Nanobody replacements against a polymerase nucleotidyl transferase domain-containing protein

The surface this nanobody covered on its target, a polymerase nucleotidyl transferase domain-containing protein, ran from an aromatic patch, across strands bearing acidic side chains, to a largely hydrophobic site beside a helix. All structures and outcomes here were computed, so they are a model's predictions of binding and not measurements.

Target sequence: MWYNAHMVPTLEEISEKVRPVFEKYGVTRARIFGSYARGEARPDSDVDILVSPPPSMGLFEYMDLHEQLEHELGRPVDVVSEGSINKYFRPYIMLDLKLLYEK

Starting nanobody: EVQLLESGGGLVQPGGSLRLSCAASGRTSAIHLLAWFRQAPGKERELVSEIFNGVRIKYADSVKGRFTISRDNSKNTLYLQMNSLKPEDTAVYYCNAVHLTFFGPIDYWGQGTLVTVSS

A model of the two together, with the target as the first chain:
Amino acid sequence: MWYNAHMVPTLEEISEKVRPVFEKYGVTRARIFGSYARGEARPDSDVDILVSPPPSMGLFEYMDLHEQLEHELGRPVDVVSEGSINKYFRPYIMLDLKLLYEK
Amino acid sequence: EVQLLESGGGLVQPGGSLRLSCAASGRTSAIHLLAWFRQAPGKERELVSEIFNGVRIKYADSVKGRFTISRDNSKNTLYLQMNSLKPEDTAVYYCNAVHLTFFGPIDYWGQGTLVTVSS
């Protein structure tokens, strides 16, 4: 646990760890943005993930998904739904996207 | 649950400089965008400058070349260095933070700090 909190995982390592979670919850695509996508992450950086969730995902399924992602990655995760991005923030996010998972 | 507190405002002569600070506390690691807005008397609040995820910076045209946004992650503090100040820069300056969530963005605002540019 101590070493995981002080190490920055690669995108490949993140992708491998999150794949079974995204399959379980029916996420069709997940992309990373922010410091991890730019190669600038530090050990205390949040993992910023943009997801395409199934239409049926509500609050409880989201809470379970979020908890399992944080468990698998051993660090804070911010999950943003593709449908929740407004026009103002979309250009900022789209500049640095990298694929983590696609069904 | 982010609290923002601005400081550094005051009275300054045209051509002078001020540095505004915005101290952030709470769940600051979740913040995706930090910004400065200003509101002059009788006018709507307007964007002055913003920084997205620490790297993407934007300035209003009226302040380009005169103002510089920066942040210090170790102190959880956002700065606005204001140089070559003009009377039209007179306003209450507000710090803004945005957390992008699964369900949409959440905005946090400070209470503002007054900048007066007058001879």
């Amino acid at each position: 646990m101590w070493y995981n909190a002080h190490m920055v995982p690669t995108l490949e390592e993140i992708s491998e760890k999150v794949r079974p979670v995204f399959e379980k919850y029916g996420v069709t695509r997940a992309r990373i943005f922010g410091s991890y996508a730019r190669g600038e992450a530090r050990p205390d950086s949040d993992v910023d993930i943009l997801v395409s969730p199934p239409p049926s995902m509500g609050l409880f399924e989201y809470m379970d998904l979020h908890e399992q992602l944080e468990h698998e990655l051993g660090r804070p995760v911010d999950v943003v739904s593709e449908g929740s991005i407004n026009k103002y923030f979309r250009p900022y996010i789209m500049l640095d996207l990298k694929l983590l998972y696609e069904k | 649950e982010v609290q923002l507190l601005e400081s550094g405002g005051g009275l300054v002569q045209p051509g002078g400089s001020l540095r505004l600070s915005c101290a952030a506390s709470g769940r600051t690691s979740a913040i995706h965008l930090l910004a400065w807005f200003r509101q002059a008397p009788g006018k709507e609040r307007e964007l002055v400058s913003e920084i997205f995820n620490g790297v993407r910076i934007k300035y209003a045209d009226s302040v380009k070349g005169r103002f510089t946004i920066s942040r210090d992650n170790s102190k959880n503090t956002l700065y606005l260095q204001m140089n070559s100040l003009k009377p039209e820069d007179t306003a209450v300056y507000y710090c803004n933070a945005v957390h992008l969530t699964f369900f949409g963005p959440i905005d946090y605002w400070g209470q503002g700090t007054l900048v007066t540019v007058s001879s």

Numbering is sequential along each chain, not an antibody scheme, and residues belong to the nanobody unless marked as the target's. Each mutant was made from, and compared with, the incumbent, meaning the best design up to that point.

The first mutant had G to N at position 104, in CDR3, where the glycine grazed target S84. Predicted affinity decreased sharply. The model could no longer place the nanobody reliably, perhaps because the loop needed glycine's small size or its unusual backbone angles.

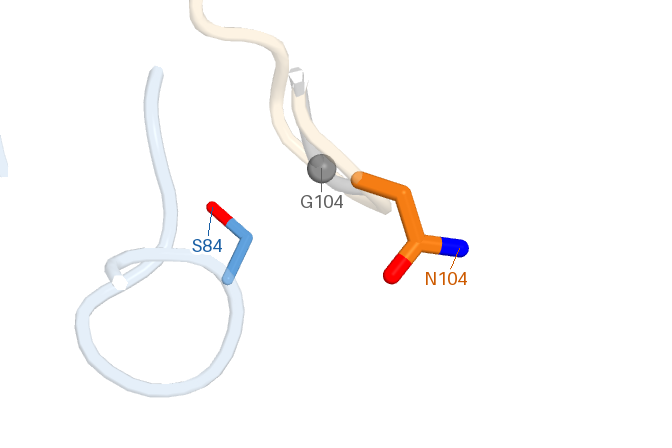
G to N at position 104 beside target S84, with the old side chain in gray, the new one in orange and target residues in blue. Only one of the repeated predictions is pictured each time, with dashes for its possible hydrogen bonds; the text goes by what most predictions agree on, which may be fewer bonds.

Next came A to R at position 30, F to Y at position 52 and G to S at position 54. A30 had brushed target D46 and D78, F52 had rested on target Y92, and G54 had no stable partner. The combination decreased predicted affinity. R30 formed a salt bridge with target D46, Y52 stayed on target Y92 and S54 remained free, so the contacts did not explain the loss.

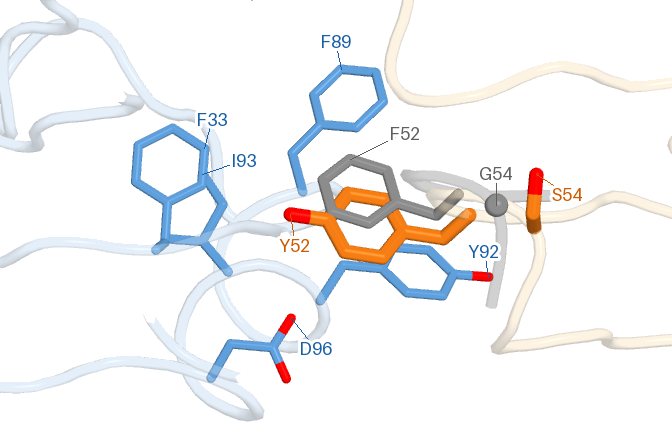
F to Y at position 52 and G to S at position 54, with target F89, Y92 and I93.

N to R at position 53 was paired with G to D at position 104. N53 had lightly touched target F33, G34, R38 and D48, and G104 lay by target S84. There was a large decrease in predicted affinity, with no convincing complex. Losing the glycine again was a plausible cause, though arginine near target R38 could also have been repelled.

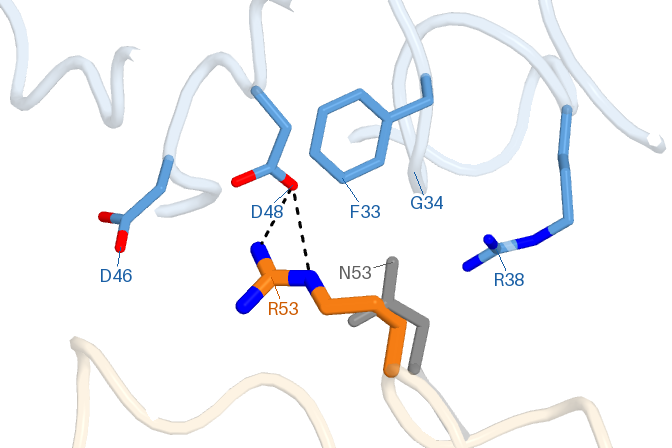
N to R at position 53, with target F33, R38 and D48.

Another mutant combined L to W at position 100, T to W at position 101 and F to M at position 102. L100 had lain against target F89 and I93, and the T101 backbone had hydrogen-bonded to target S84. F102 had nestled among target V51, P53, M57, Y62, V79 and S81, pairing its backbone with that of target V79. Predicted affinity fell steeply, and no dependable pose emerged. Two adjacent tryptophans may have overcrowded the loop, but no replacement was isolated.

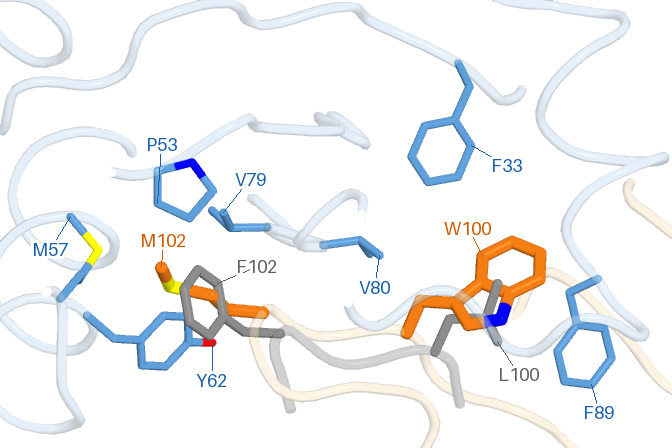
F to M at position 102 and L to W at position 100, with target Y62, V79 and F89.

A to R at position 30 returned with N to D at position 53 and H to R at position 99. The old residues made only glancing contacts, including A30 and H99 with target D78 and N53 with target R38. Predicted affinity was essentially unchanged, and the starting design remained the incumbent. R30 made salt bridges to target D46 and E70, and D53 to target R38, while R99 found no partner and T101 lost its bond to target S84. Exposed salt bridges often barely repay the cost of shedding water, which may have applied here.

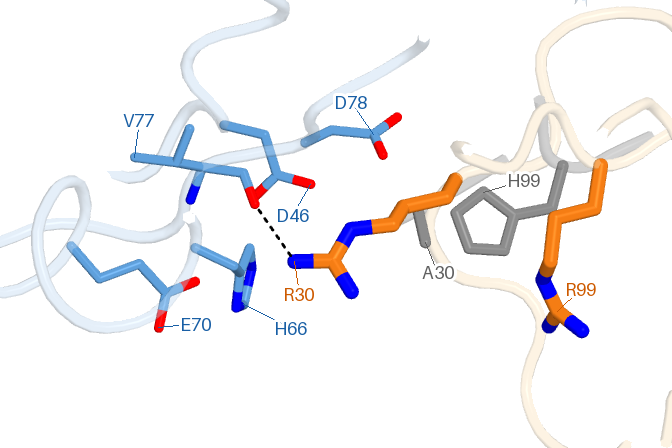
A to R at position 30 and H to R at position 99, with target D46, E70 and D78.

The following mutant carried A to S at position 30, F to W at position 52 and N to G at position 53. Of the old residues, only F52 had a firm contact, with target Y92. Predicted affinity increased, and all three replacements entered the incumbent. W52 reached target I93 as well as Y92, and H99 gained a hydrogen bond to target D78, while S30 and G53 hardly touched the target. The larger ring may have covered the patch better, possibly helped by the flexible glycine beside it.

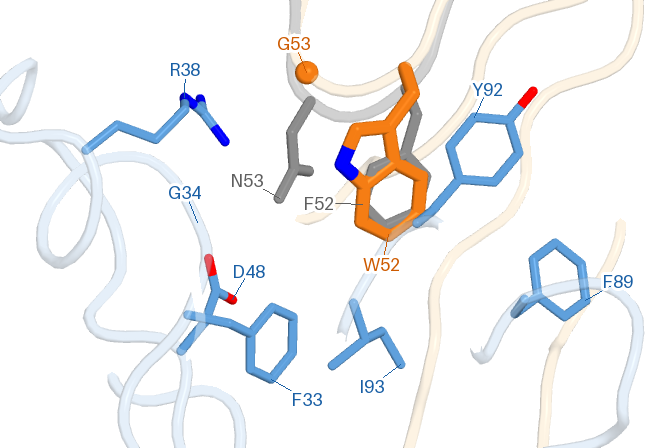
F to W at position 52 and N to G at position 53, with target R38, Y92 and I93.

W to F at position 52 was then combined with G to L at position 53. W52 had spanned target Y92 and I93, and G53 had skimmed target R38. Predicted affinity went down. F52 contacted target F89 and Y92, while L53 lay on target F33 and G34 and bonded through its backbone to target R38. These added contacts did not account for the decrease, though leucine may have strained the loop.

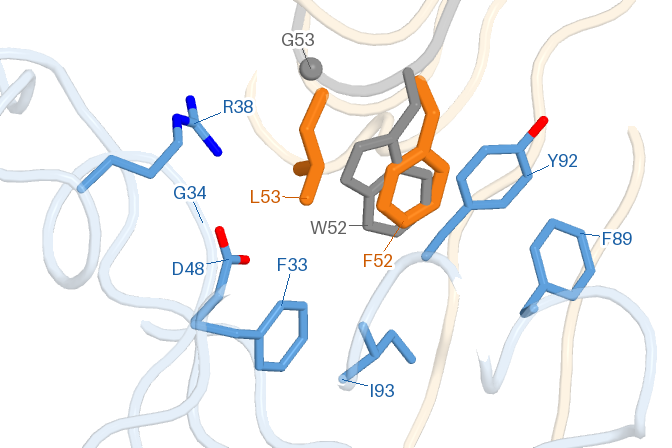
W to F at position 52 and G to L at position 53, with target F33, G34, F89 and Y92.

W to F at position 52 was also tried alone, shrinking the ring that covered target Y92 and I93. Predicted affinity held about level, and the incumbent kept W52. F52 retained only target Y92, so reaching target I93 seemed to matter little. That pointed to leucine, or its pairing with F52, as the previous mutant's problem, and argued against crediting tryptophan alone for the earlier gain.

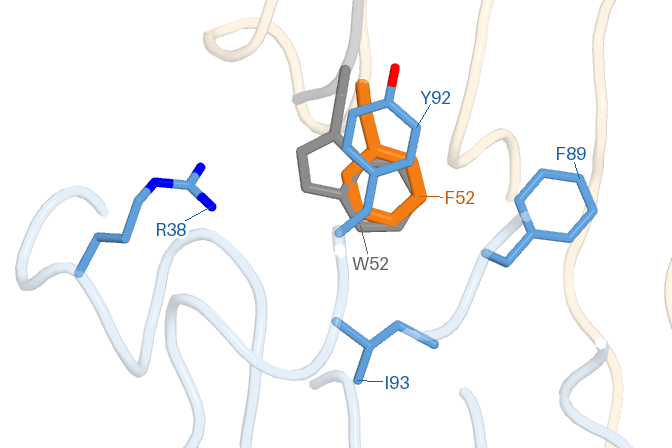
W to F at position 52, with target Y92 and I93.

The next set was S to G at position 30, W to R at position 52 and T to I at position 101. S30 had bordered target D46 and D78, W52 had covered target Y92 and I93, and the T101 backbone had bonded to target S84. A decrease in predicted affinity followed. The nanobody docked differently, with G30 near target Y62, R52 near target M63 and I101 on target F89. Exchanging an aromatic ring for a charge may have unsettled the original arrangement.

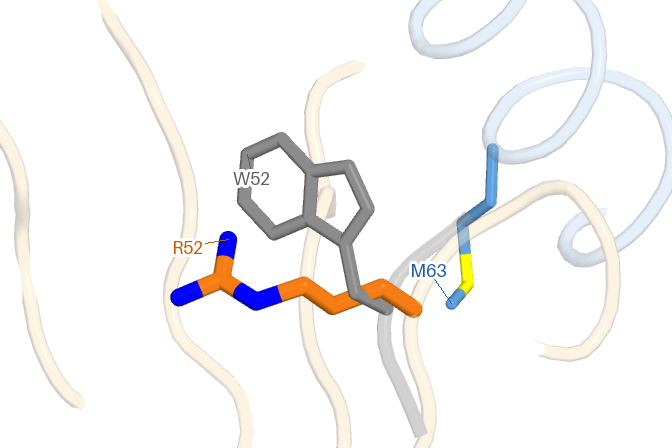
W to R at position 52 near target M63, with the old binder laid onto the new pose.

F to N at position 103 replaced a ring that leaned on target L59 and Y62. This lowered predicted affinity. N103 made no lasting contact, and F102 lost target P53 and M57. A small polar amide probably could neither cover this hydrophobic surface nor brace its neighbor.

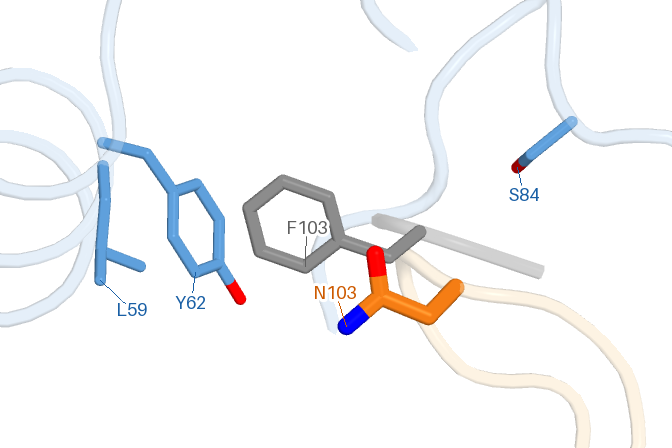
F to N at position 103, with target L59, Y62 and S84.

E to V at position 50 came with G to I at position 53 and H to K at position 99. E50 had hydrogen-bonded to target Y88 and Y92, and H99 to target D78, while G53 just reached target R38. Predicted affinity dropped greatly, and the model found no trustworthy placement. Valine cannot accept hydrogen bonds from tyrosine hydroxyls as a carboxylate does, but either other replacement could have contributed.

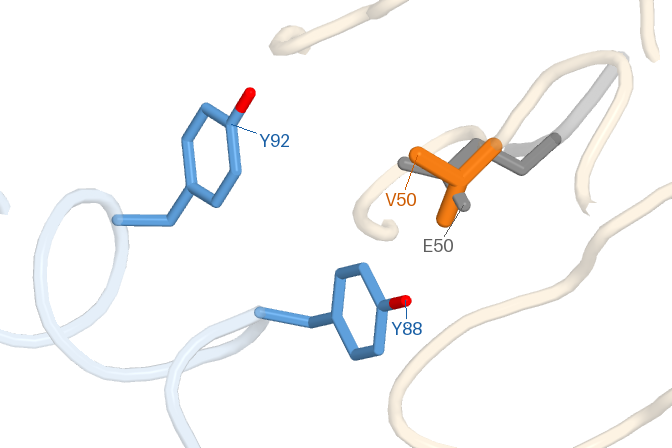
E to V at position 50, with target Y88 and Y92.

L to V at position 100 shortened a side chain seated against target F89 and I93. Predicted affinity decreased. V100 kept target F89 but traded target I93 for V80, and T101 lost its bond to target S84. Leucine's extra reach apparently suited the site better.

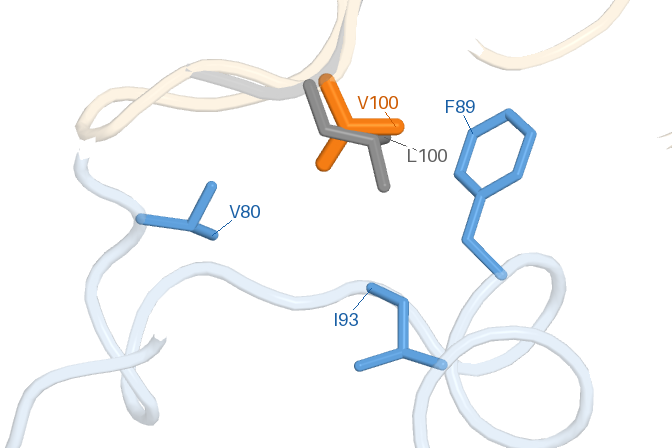
L to V at position 100, with target V80, F89 and I93.

R to Y at position 56 was tried with F to M at position 102. R56 had lain along target Y92 and L95, and F102 had occupied the site lined by target P53, M57, Y62 and V79. Predicted affinity rose, making this the incumbent. Y56 kept the same partners, while M102 lay against target Y62, M63 and H66 and preserved the backbone bond to target V79. S29 also gained a hydrogen bond to the backbone of target D44. Flexible methionine may have fitted the helix better, and tyrosine the hydrophobic patch, but their shares were not separated.

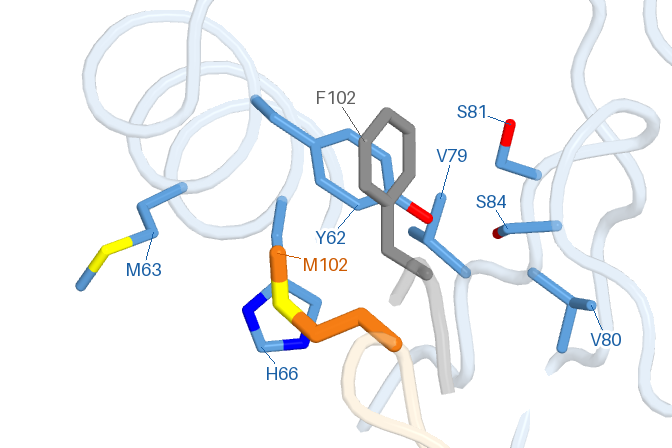
F to M at position 102, with target Y62, M63, H66 and V79.

Then came H to R at position 32 and K to W at position 58. H32 had hydrogen-bonded to target D48, and K58 had only brushed target Y92. The decrease in predicted affinity was large, leaving no credible complex. Arginine may have been too long despite its complementary charge, or tryptophan too bulky.

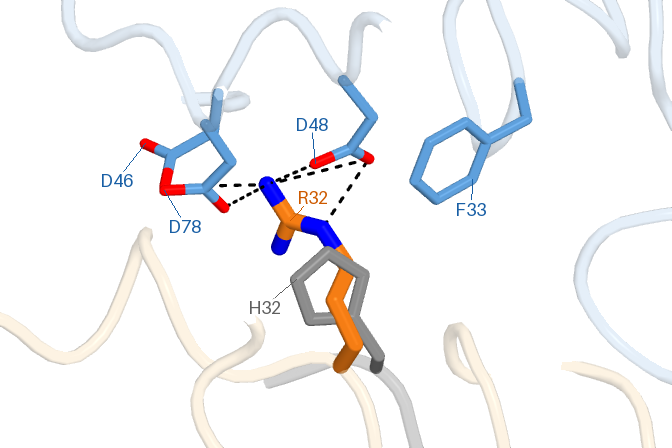
H to R at position 32, with target D46, D48 and D78.

S to T at position 29 accompanied M to L at position 102. S29 had bonded to the backbone of target D44, and M102 had touched target Y62, M63 and H66. Predicted affinity declined. T29 still touched target D44 but lost the hydrogen bond, and L102 kept its backbone bond but reached only target Y62 on the helix. Branching may have hindered the fit at either site.

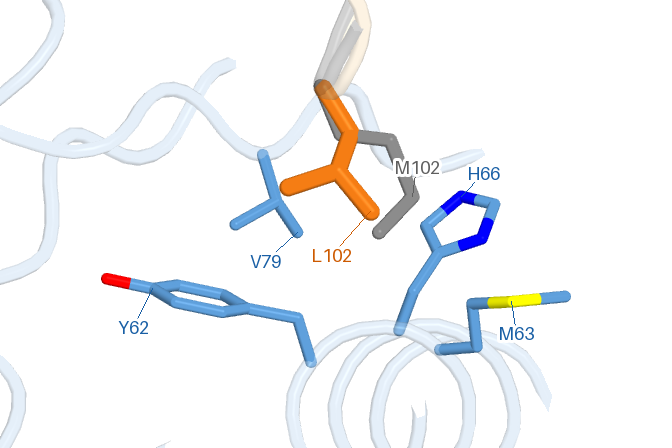
M to L at position 102, with target Y62, M63 and H66.

V to T at position 55 altered a residue in marginal contact with target E40. Predicted affinity increased, and T55 was carried forward. It had no persistent target partner, so the contacts offered no explanation. A hydroxyl may simply have suited an exposed position better than a methyl group.

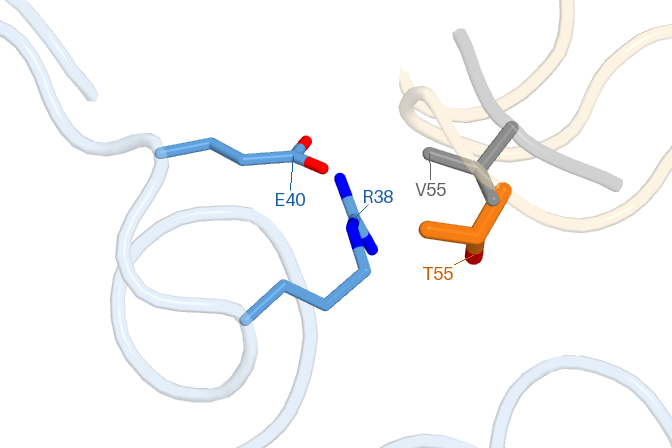
V to T at position 55, with target R38 and E40.

M to S at position 102 was paired with P to W at position 105. M102 had run along target Y62, M63 and H66, and P105 had sat on target N86 and F89. Together they decreased predicted affinity. S102 made hydrogen bonds with target Y62, H66 and V79 but lost target M63, while W105 kept proline's partners. Polar bonds may not have repaid the lost hydrophobic burial, or the loop may have missed proline's rigidity.

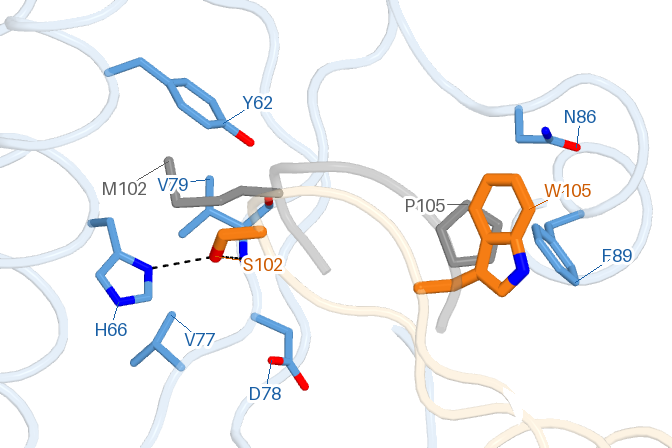
M to S at position 102 and P to W at position 105, with target Y62, H66, N86 and F89.

W to V at position 52 removed a ring that covered target Y92 and I93 and, in this incumbent, hydrogen-bonded to target D96. Predicted affinity decreased sharply, and the pose became uncertain. Since phenylalanine had been tolerated earlier, the likely requirement was an aromatic face against target Y92.

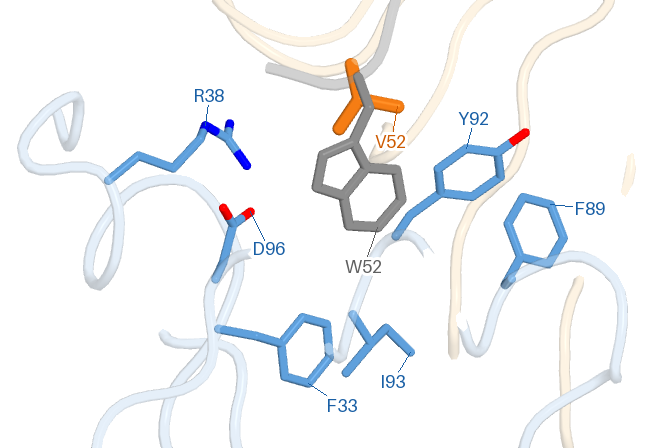
W to V at position 52, with target Y92, I93 and D96.

W to F at position 52 was also combined with M to F at position 102. W52 had engaged target Y92, I93 and D96, and M102 target Y62, M63 and H66. Predicted affinity fell by a wide margin. F52 held only target Y92, F102 returned toward target P53 and M57, and CDR1 lost both the R27 salt bridge to target D46 and the S29 contacts with target D44. The earlier neutral result for F52 suggested that position 102 mattered more, although W52 may have become more valuable in this background.

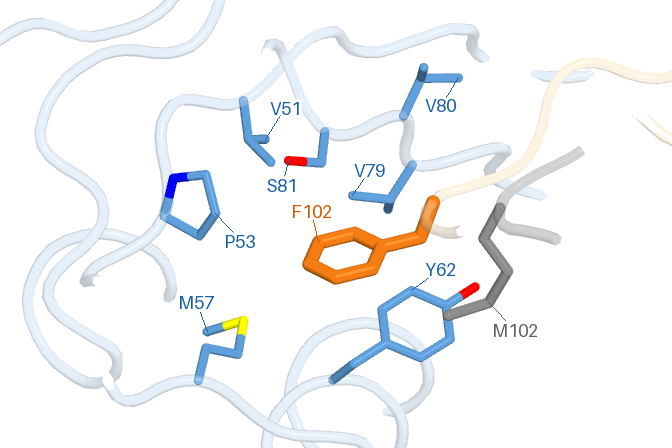
M to F at position 102, with target P53, M57, Y62 and V79.

The best design overall was the incumbent carrying S30, W52, G53, T55, Y56 and M102, whose predicted affinity was far higher than that of the start.

Final nanobody: EVQLLESGGGLVQPGGSLRLSCAASGRTSSIHLLAWFRQAPGKERELVSEIWGGTYIKYADSVKGRFTISRDNSKNTLYLQMNSLKPEDTAVYYCNAVHLTMFGPIDYWGQGTLVTVSS

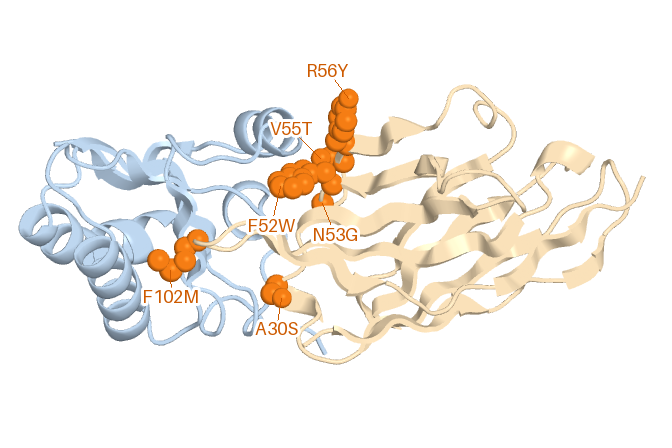
The whole final complex, with the target in pale blue, the binder in pale orange and side chains that differ from the start as orange spheres.

On the target's aromatic patch, the predictions favored an aromatic residue at position 52, with tryptophan the safest choice, and leucine over valine at position 100 against target F89 and I93. The best design also kept E50 bonded to target Y88 and Y92, with Y56 on target Y92 and L95 and P105 on target F89. Along the helix bearing target Y62, M63 and H66, they favored a long, flexible hydrophobic side chain at position 102, its backbone paired with target V79, followed by a hydrophobic ring at 103 and glycine at 104.

The target's acidic residues were met by hydrogen-bond donors: R27 at target D46, S29 at target D44, H32 at target D48 and H99 at target D78. At the interface edge, the predictions favored glycine at position 53 and threonine at 55. Added salt bridges brought no predicted gain. The replacements to avoid, on this computed evidence, were those that removed the ring at 52 or 103, shortened 100 or put a side chain at 104. Less certainly, since they were tested only in combinations, the same went for paired tryptophans at 100 and 101 and for replacing H32 or E50.